Side-chain substitutions in a nanobody against an LPD16 domain-containing protein

The target is an LPD16 domain-containing protein from Lachnospiraceae, possibly a single domain of it: MQNKLFLKAADICELLEVKQTSAYEIIGNLNKELEEQVLSELAYEVGERYFAIQRTEEGYDYSFYDEDFRLMDGGVYENDEIFIEEAAEELLEDEGWTGECIRGDYDQLMEKVEEMDEIVMAAIQKSQANINH

The starting nanobody, numbered sequentially along its chain, is: QVQLVESGGGLVQAGGSLRLSCAASRSNIDVLLMGWYRQAPGKQRELVADITSGGSTNYADSVKGRFTIARDNAKNTAYLQMNSLKPEDTAVYYCNAIIRMRGIKELWGQGTQVTVSS

In silico complex, binder last:
């Protein structure tokens, strides 16, 4: 089943031993659930690093993070005619991030990034105060 | 990765002028702060000038009235106009920027030499 997005009625009838009319209803419900699961954001862990991507009006906003959730790189991927998973795969390949992609929680990643941002901003402000005294 | 591209240094006589430029290598990022620091041999790095995305500026006392910082937000580029240059302005000038693209990062340029001869 890994490479099938949708099941045909015959497949359902064979697997569940149900009438064909019930199989069409099952297929219809599965297709509706897939359409309702159009993703607007993703987070991946790749090795000890993190990737985030979100659909916006300007395309896909993407960002790469190190193991401490420090921003490494990012930008806008303007080709939004493809699905977000496909855009993510192209961006990861272009960055040379290979290996197992473990799907994570986008909001949890952003919370950790925001915590690191507070540390980074405080360090910048402390460094600037020391230079300007 | 995003980088700062610097230009405009060199050798100039006292009383002369130079203009430094610094551009972020991507245009679709939010650059919160841009500016220059300088470091002369045997001295600590010091702020010269910076400018926020909203246009607020800050200058070291030693350059006030002689240096002007400006930025073009559409190009993510800052400019430092250095007038009435003095030998004590001789230093390596480093562009610095604070960027935001789903995270905050500080960037440093590689530095450009400014030499003011008497």
């Amino acid at each position: 089943m890994q490479n099938k997005l949708f099941l045909k009625a015959a497949d359902i009838c064979e697997l569940l031993e149900v009438k064909q009319t019930s199989a069409y209803e099952i297929i219809g419900n599965l297709n509706k659930e897939l359409e309702e699961q159009v993703l607007s954001e993703l987070a991946y862990e790749v090795g000890e690093r993190y990737f985030a991507i979100q659909r916006t009006e300007e395309g896909y906003d993407y960002s790469f993070y190190d193991e401490d959730f420090r921003l490494m790189d990012g930008g806008v991927y303007e080709n939004d005619e493809i699905f977000i998973e496909e855009a993510a795969e192209e961006l990861l390949e272009d960055e040379g991030w290979t290996g197992e992609c473990i799907r994570g929680d986008y909001d949890q990643l952003m919370e950790k990034v925001e915590e690191m941002d507070e540390i980074v901003m405080a360090a910048i402000q402390k460094s600037q105060a020391n230079i300007n005294h | 990765q995003v980088q700062l591209v610097e230009s405009g240094g060199g050798l100039v006589q006292a009383g002369g002028s130079l203009r430094l430029s610094c551009a972020a290598s991507r245009s679709n990022i939010d650059v919160l702060l841009m500016g220059w620091y300088r470091q002369a041999p045997g001295k600590q790095r010091e702020l010269v000038a910076d400018i926020t995305s909203g246009g607020s500026t800050n200058y070291a006392d030693s350059v006030k009235g002689r240096f002007t910082i400006a930025r073009d937000n559409a190009k993510n580029t800052a400019y430092l106009q250095m007038n009435s240059l003095k030998p004590e302005d001789t230093a390596v000038y480093y562009c610095n920027a604070i960027i935001r693209m789903r995270g905050i990062k500080e960037l440093w340029g590689q530095g450009t030499q400014v030499t003011v001869s008497s």

All structures and all gains or losses in binding described here are computational predictions, untested by experiment.

Round 1. L32D with K105H is predicted to be deleterious relative to the starting design. In the binder, CDR1 residue Leu32 grazes target Met121, while CDR3 residue Lys105 rests on target Leu71 and hydrogen-bonds to the Met72 backbone. The variant cannot be placed reliably on the target. Aspartate may be a poor neighbor for methionine, and histidine may lack lysine's reach.

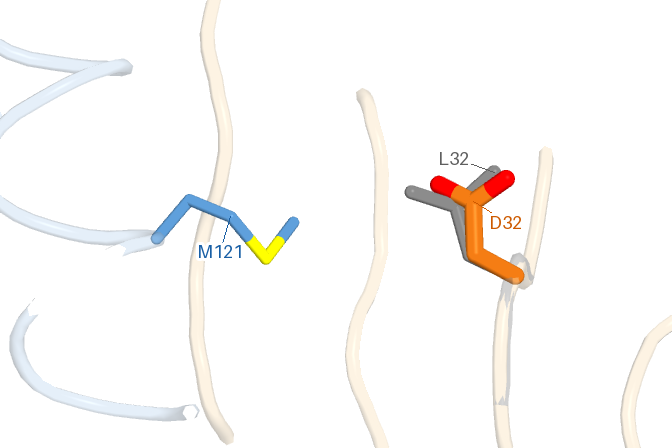
L32D near target Met121, overlaid on the earlier pose, with the old side chain gray, the new one orange and the target blue. In every panel, a dashed line is a polar contact in that particular model; the text goes by what most predictions agree on, which may be fewer bonds.

Round 2. R102N and G103V, both in CDR3, are together predicted to be deleterious. Binder Arg102 forms a salt bridge with target Asp61, hydrogen bonds to Gln54 and Tyr106, and a backbone hydrogen bond to Tyr65. No dependable pose emerges for the variant, but short, neutral asparagine is unlikely to sustain that network. Valine also adds bulk where binder Gly103 skims target Leu71, Val113 and Asp117.

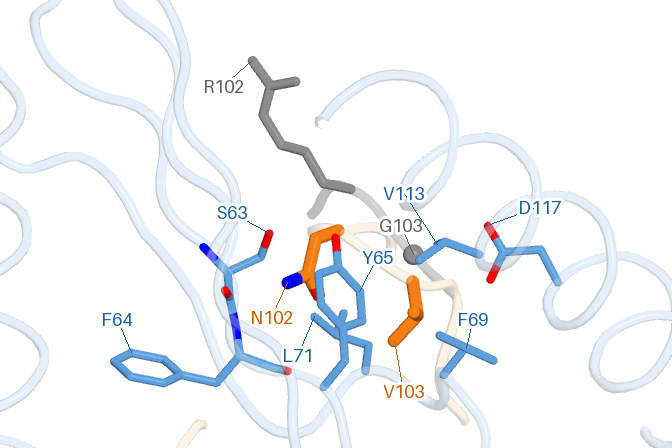
R102N and G103V overlaid on the earlier pose, near target Tyr65, Leu71, Val113 and Asp117.

Round 3. Pairing N28R with R102K is predicted to be deleterious. Binder Asn28, in CDR1, has no consistent target contact, so suspicion falls on position 102, although the variant's placement is uncertain. Lysine keeps the positive charge but lacks the flat guanidinium group that lets arginine donate several hydrogen bonds at once.

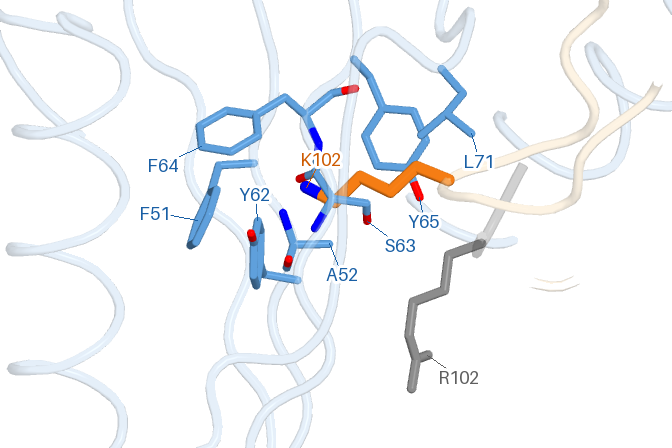
R102K superimposed on the earlier pose, beside target Ser63, Phe64, Tyr65 and Leu71.

Round 4. For R102L with I104Y, the predicted effect is deleterious. Binder Ile104, in CDR3, lies against Asp117 and Met121 on a target helix and makes a backbone hydrogen bond to Asp117. The new contacts cannot be modelled with confidence. Leucine at 102 cannot form a salt bridge, and tyrosine may be too large for the space that isoleucine fills.

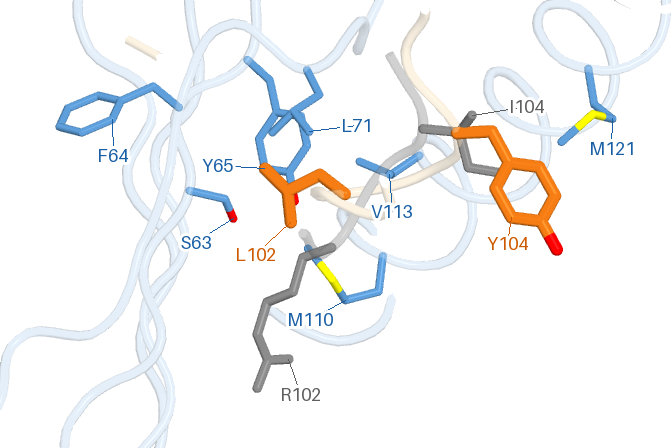
R102L and I104Y laid onto the earlier pose, among target Tyr65, Leu71, Val113 and Met121.

Round 5. N28Y combined with I98V is predicted to be deleterious. Binder Ile98, in CDR3, leans on target Ile124, and valine offers one carbon fewer for that hydrophobic contact. The tyrosine replaces a residue with no steady partner. Without a trustworthy pose, neither substitution can be singled out.

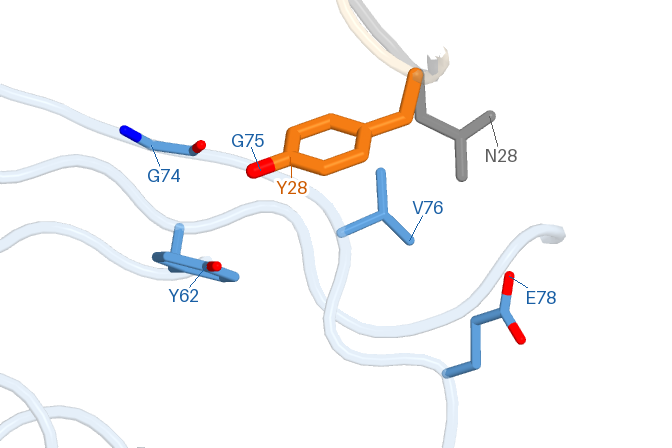
N28Y overlaid on the earlier pose, near target Tyr62, Gly74, Gly75 and Glu78.

Round 6. Introducing two glutamates, R26E and I104E, is predicted to be deleterious, so the starting design remains the running best. Binder Arg26, in CDR1, only brushes target Tyr62, Gly74 and Gly75. The variant's position is unresolved, but an acid at binder position 104 would give up hydrophobic packing and could repel target Asp117.

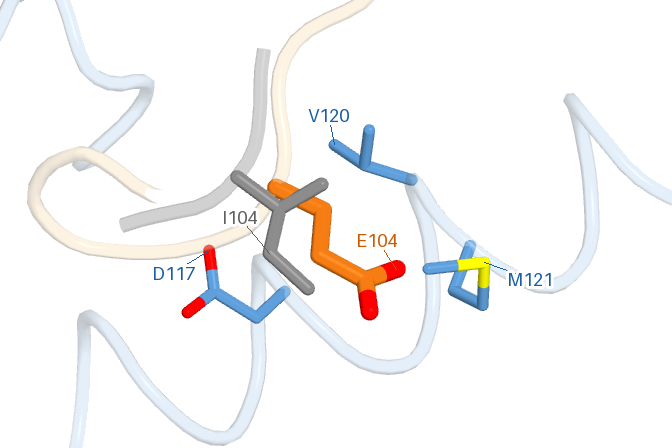
I104E superimposed on the earlier pose, beside target Asp117, Val120 and Met121.

Round 7. I98Y with K105M is predicted to be strongly beneficial, and both substitutions enter the running best. Binder Tyr98 keeps the contact with target Ile124 and also reaches Val120, plausibly covering more of the helix's hydrophobic face. Binder Met105 gives up lysine's hydrogen bond and packs against both Leu71 and Met72 of the target, nonpolar partners that suit an uncharged chain. Elsewhere, binder Asp50 gains a hydrogen bond to target Gln128, and binder Asn58 and Ile104 gain packing on target Ile131 and Val120, respectively. Framework residues Tyr37 and Leu47 lose their contacts with target Ile131 and Asn132.

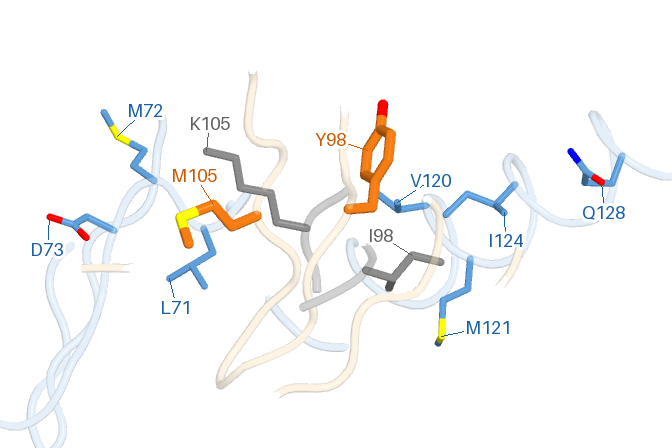
I98Y and K105M with target Leu71, Met72, Val120 and Ile124.

Round 8. Against this new running best, Y98I with M105L is predicted to be strongly deleterious. Binder Leu105 still touches target Leu71 and Met72, whereas the restored Ile98 keeps target Ile124 but loses Val120. Binder Asn58 also comes away from target Ile131. This suggests that the tyrosine ring matters, though the simultaneous change at 105 prevents a clean attribution.

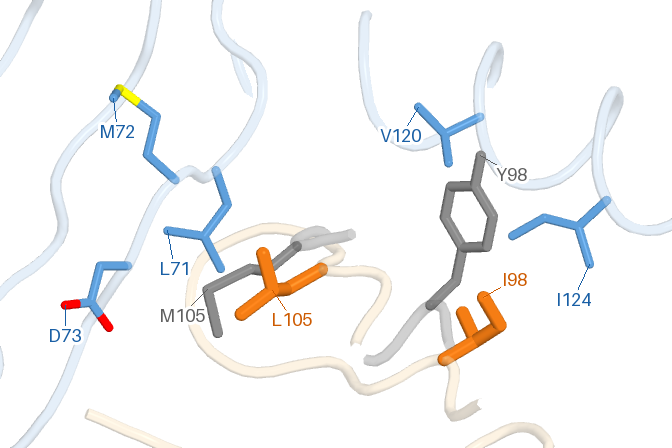
Y98I and M105L with target Leu71, Met72, Val120 and Ile124.

Round 9. The combination of S56T and I104Y is predicted to be deleterious. The nanobody adopts a different pose. In CDR2, where Ser56 only grazes target Gln128, Thr56 makes a hydrogen bond to target Glu118 and a backbone hydrogen bond to Gln125. Binder Tyr104 packs against target Leu71, Val120 and Met121 and hydrogen-bonds to Asp117, but lacks the backbone-to-backbone bond with Leu71 that Ile104 has in the running best. The new contacts apparently do not repay the rearrangement.

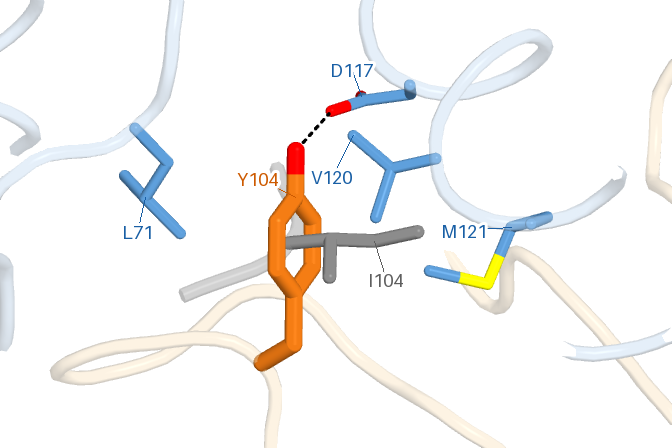
I104Y among target Leu71, Asp117, Val120 and Met121.

Round 10. A strongly deleterious effect is predicted for L33Y with I104V. Binder Leu33, in CDR1, sits against target Ile124, while Tyr33 merely skims Gln128. Binder Val104 retains its contacts with target Asp117 and Val120 but loses Met121 and the backbone bond with Leu71. Both substitutions thin the hydrophobic cover of the helix, a likely reason for the drop.

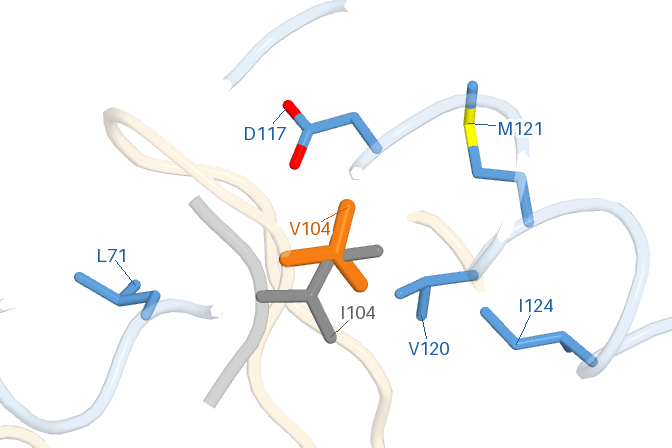
I104V beside target Leu71, Asp117, Val120 and Met121.

Round 11. L32I together with S56N is predicted to be beneficial, and both are carried forward. Binder Ile32 packs against target Met121 just as Leu32 does in the running best, and Asn56, like serine, hardly reaches target Gln128. The one new contact is a hydrogen bond from binder Asn58 to the backbone of target Ser127. A subtle settling of CDR2 is possible, but the substituted residues' own contacts do not explain the gain.

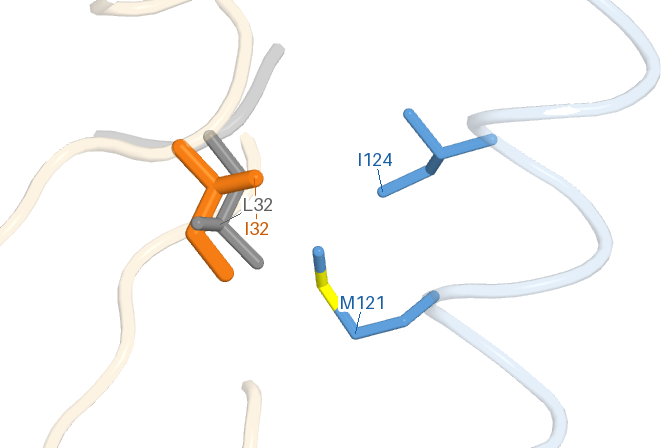
L32I next to target Met121 and Ile124.

Round 12. Y59T with I104D is predicted to be strongly deleterious. Binder Tyr59, in CDR2, has only a glancing contact with target Ile131, whereas binder Ile104 links target Leu71 to the helix. The variant has no reliable pose. As with glutamate in round 6, a carboxylate beside target Asp117 probably brings repulsion while sacrificing packing on Val120 and Met121.

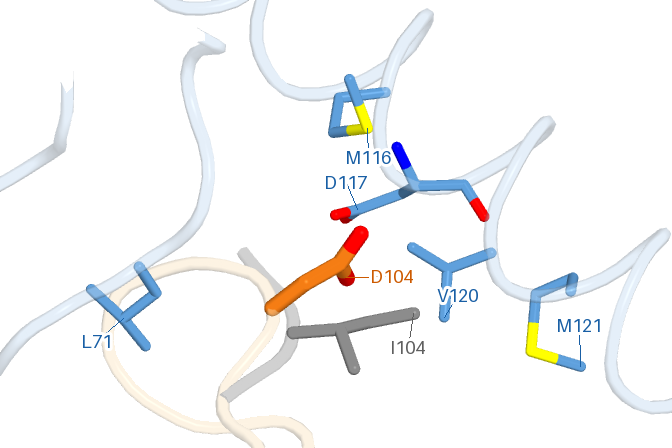
I104D laid onto the earlier pose, near target Leu71, Asp117, Val120 and Met121.

Round 13. In CDR2, D50Y plus T52Q is predicted to be deleterious. Binder Tyr50 trades aspartate's hydrogen bond to target Gln128 for packing on Ile131, and binder Gln52 loses most of threonine's contact with Gln128. Binder Leu33 shifts from target Ile124 to Gln128, Asn58 switches its hydrogen bond from target Ser127 to Asn132, and Ile104 loses its backbone bond with target Leu71. The larger side chains seem to unsettle contacts well beyond their own.

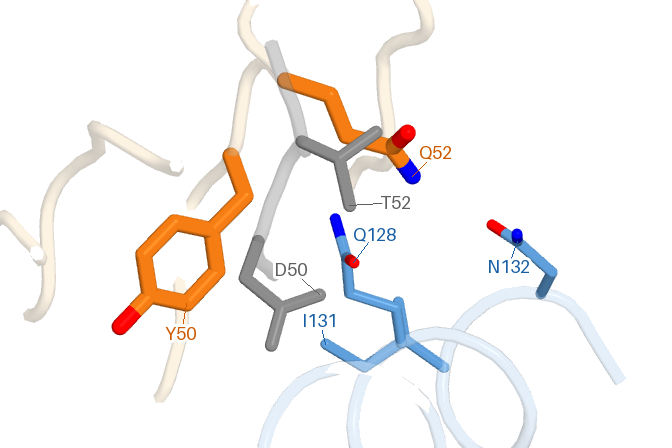
D50Y and T52Q with target Gln128, Ile131 and Asn132.

Round 14. T52L with R100K is predicted to be neutral, leaving the running best unchanged. Binder Leu52 rests on target Gln128 as threonine does. In CDR3, Lys100 forms a salt bridge with target Asp117, where Arg100 only brushes Asp117 and Met121. Any benefit may be offset by the loss of the hydrogen bonds from binder Asn58 and Ile104 to the backbones of target Ser127 and Leu71.

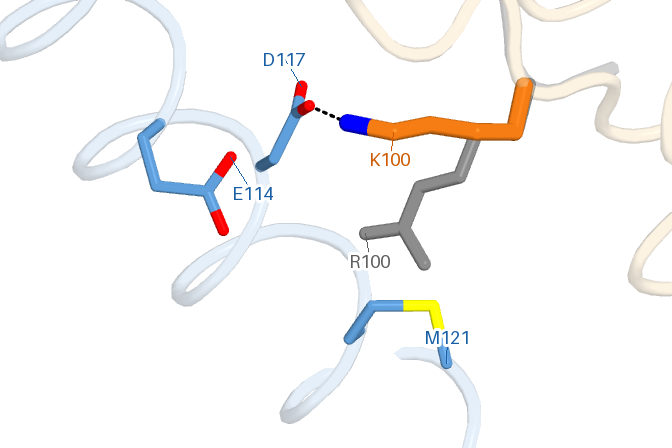
R100K near target Glu114, Asp117 and Met121.

Round 15. The prediction for N28D with T52L is neutral, and neither is kept. Binder position 28 has no steady target contact as either asparagine or aspartate, and Leu52 again preserves the packing on target Gln128. Threonine's hydroxyl therefore appears dispensable here.

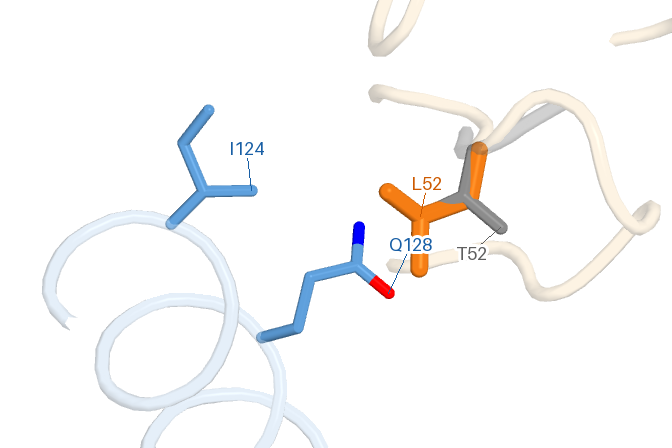
T52L beside target Ile124 and Gln128.

Round 16. Y98E and G103K are jointly predicted to be strongly deleterious. The variant cannot be positioned with confidence, so the reasons are inferred. Glutamate puts a charge where binder Tyr98 covers target Val120 and Ile124. Lysine adds a long side chain where binder Gly103 passes close to target Tyr65, Leu71, Val113 and Asp117, perhaps with little room to spare.

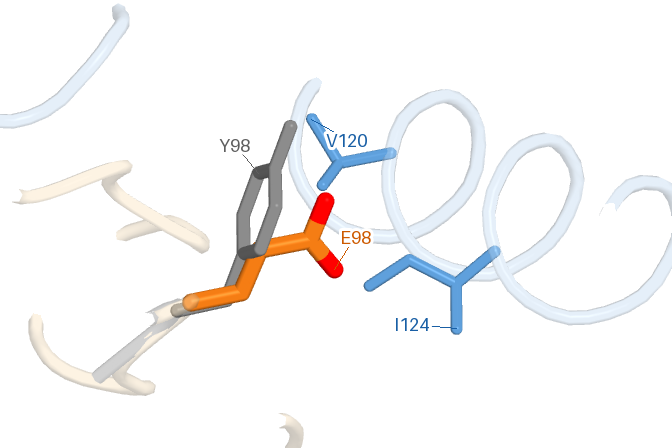
Y98E overlaid on the earlier pose, facing target Val120 and Ile124.

Round 17. D30E with R100K is predicted to be neutral and is not adopted. Binder position 30, in CDR1, makes no lasting contact with either acid in place. Binder Lys100 again forms the salt bridge with target Asp117 that arginine lacks, this time with no contacts lost elsewhere. The bridge seems to add little, perhaps because pairing two charges costs them favorable interactions with water.

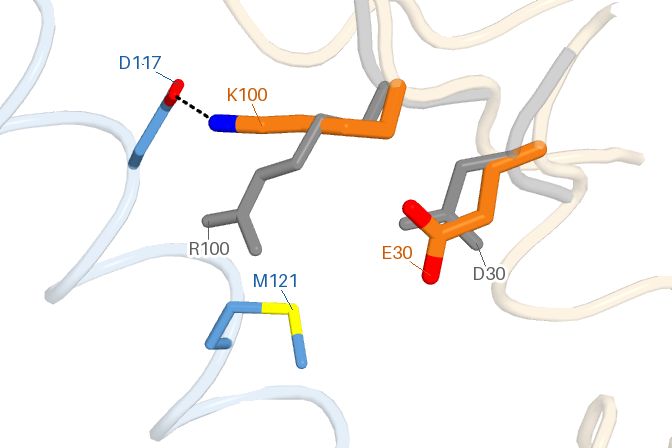
R100K and D30E, shown with target Asp117 and Met121.

The overall best design carries L32I, S56N, I98Y and K105M. It is predicted to bind far better than the starting nanobody, with moderate confidence in the modelled interface.

Its sequence is: QVQLVESGGGLVQAGGSLRLSCAASRSNIDVILMGWYRQAPGKQRELVADITSGGNTNYADSVKGRFTIARDNAKNTAYLQMNSLKPEDTAVYYCNAYIRMRGIMELWGQGTQVTVSS

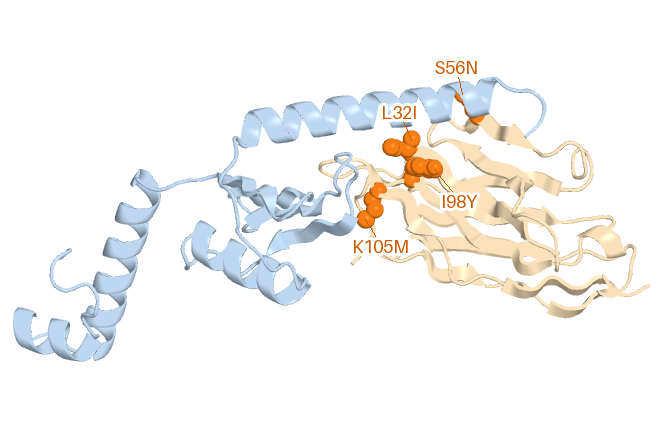
The final complex, with the target pale blue, the binder pale orange and the side chains that differ from the start as orange spheres.

Against this target, the predictions favor hydrophobic cover of the helix face formed by Val120, Met121 and Ile124. The binder supplies it with aromatic Tyr98 and aliphatic Ile32, Leu33 and Ile104, while its nonpolar Met105 and Met101 lie against the target stretch around Leu71. Polar contacts flank this core. Binder Arg102 engages target Asp61, Gln54 and Tyr106, and binder Asp50 and Asn58 hydrogen-bond to target Gln128 and Ser127. Binder position 52 accepts threonine or leucine, and conservative changes at 28, 30 and 100 make little predicted difference.

Because the substitutions come in pairs, single-position preferences remain inferences. With that caution, the predictions favor keeping binder Arg102, even over lysine, and leaving Gly103 small. They disfavor acids at binder positions 32, 98 and 104, either shrinking or enlarging Ile104, and tyrosine at 33 or 50.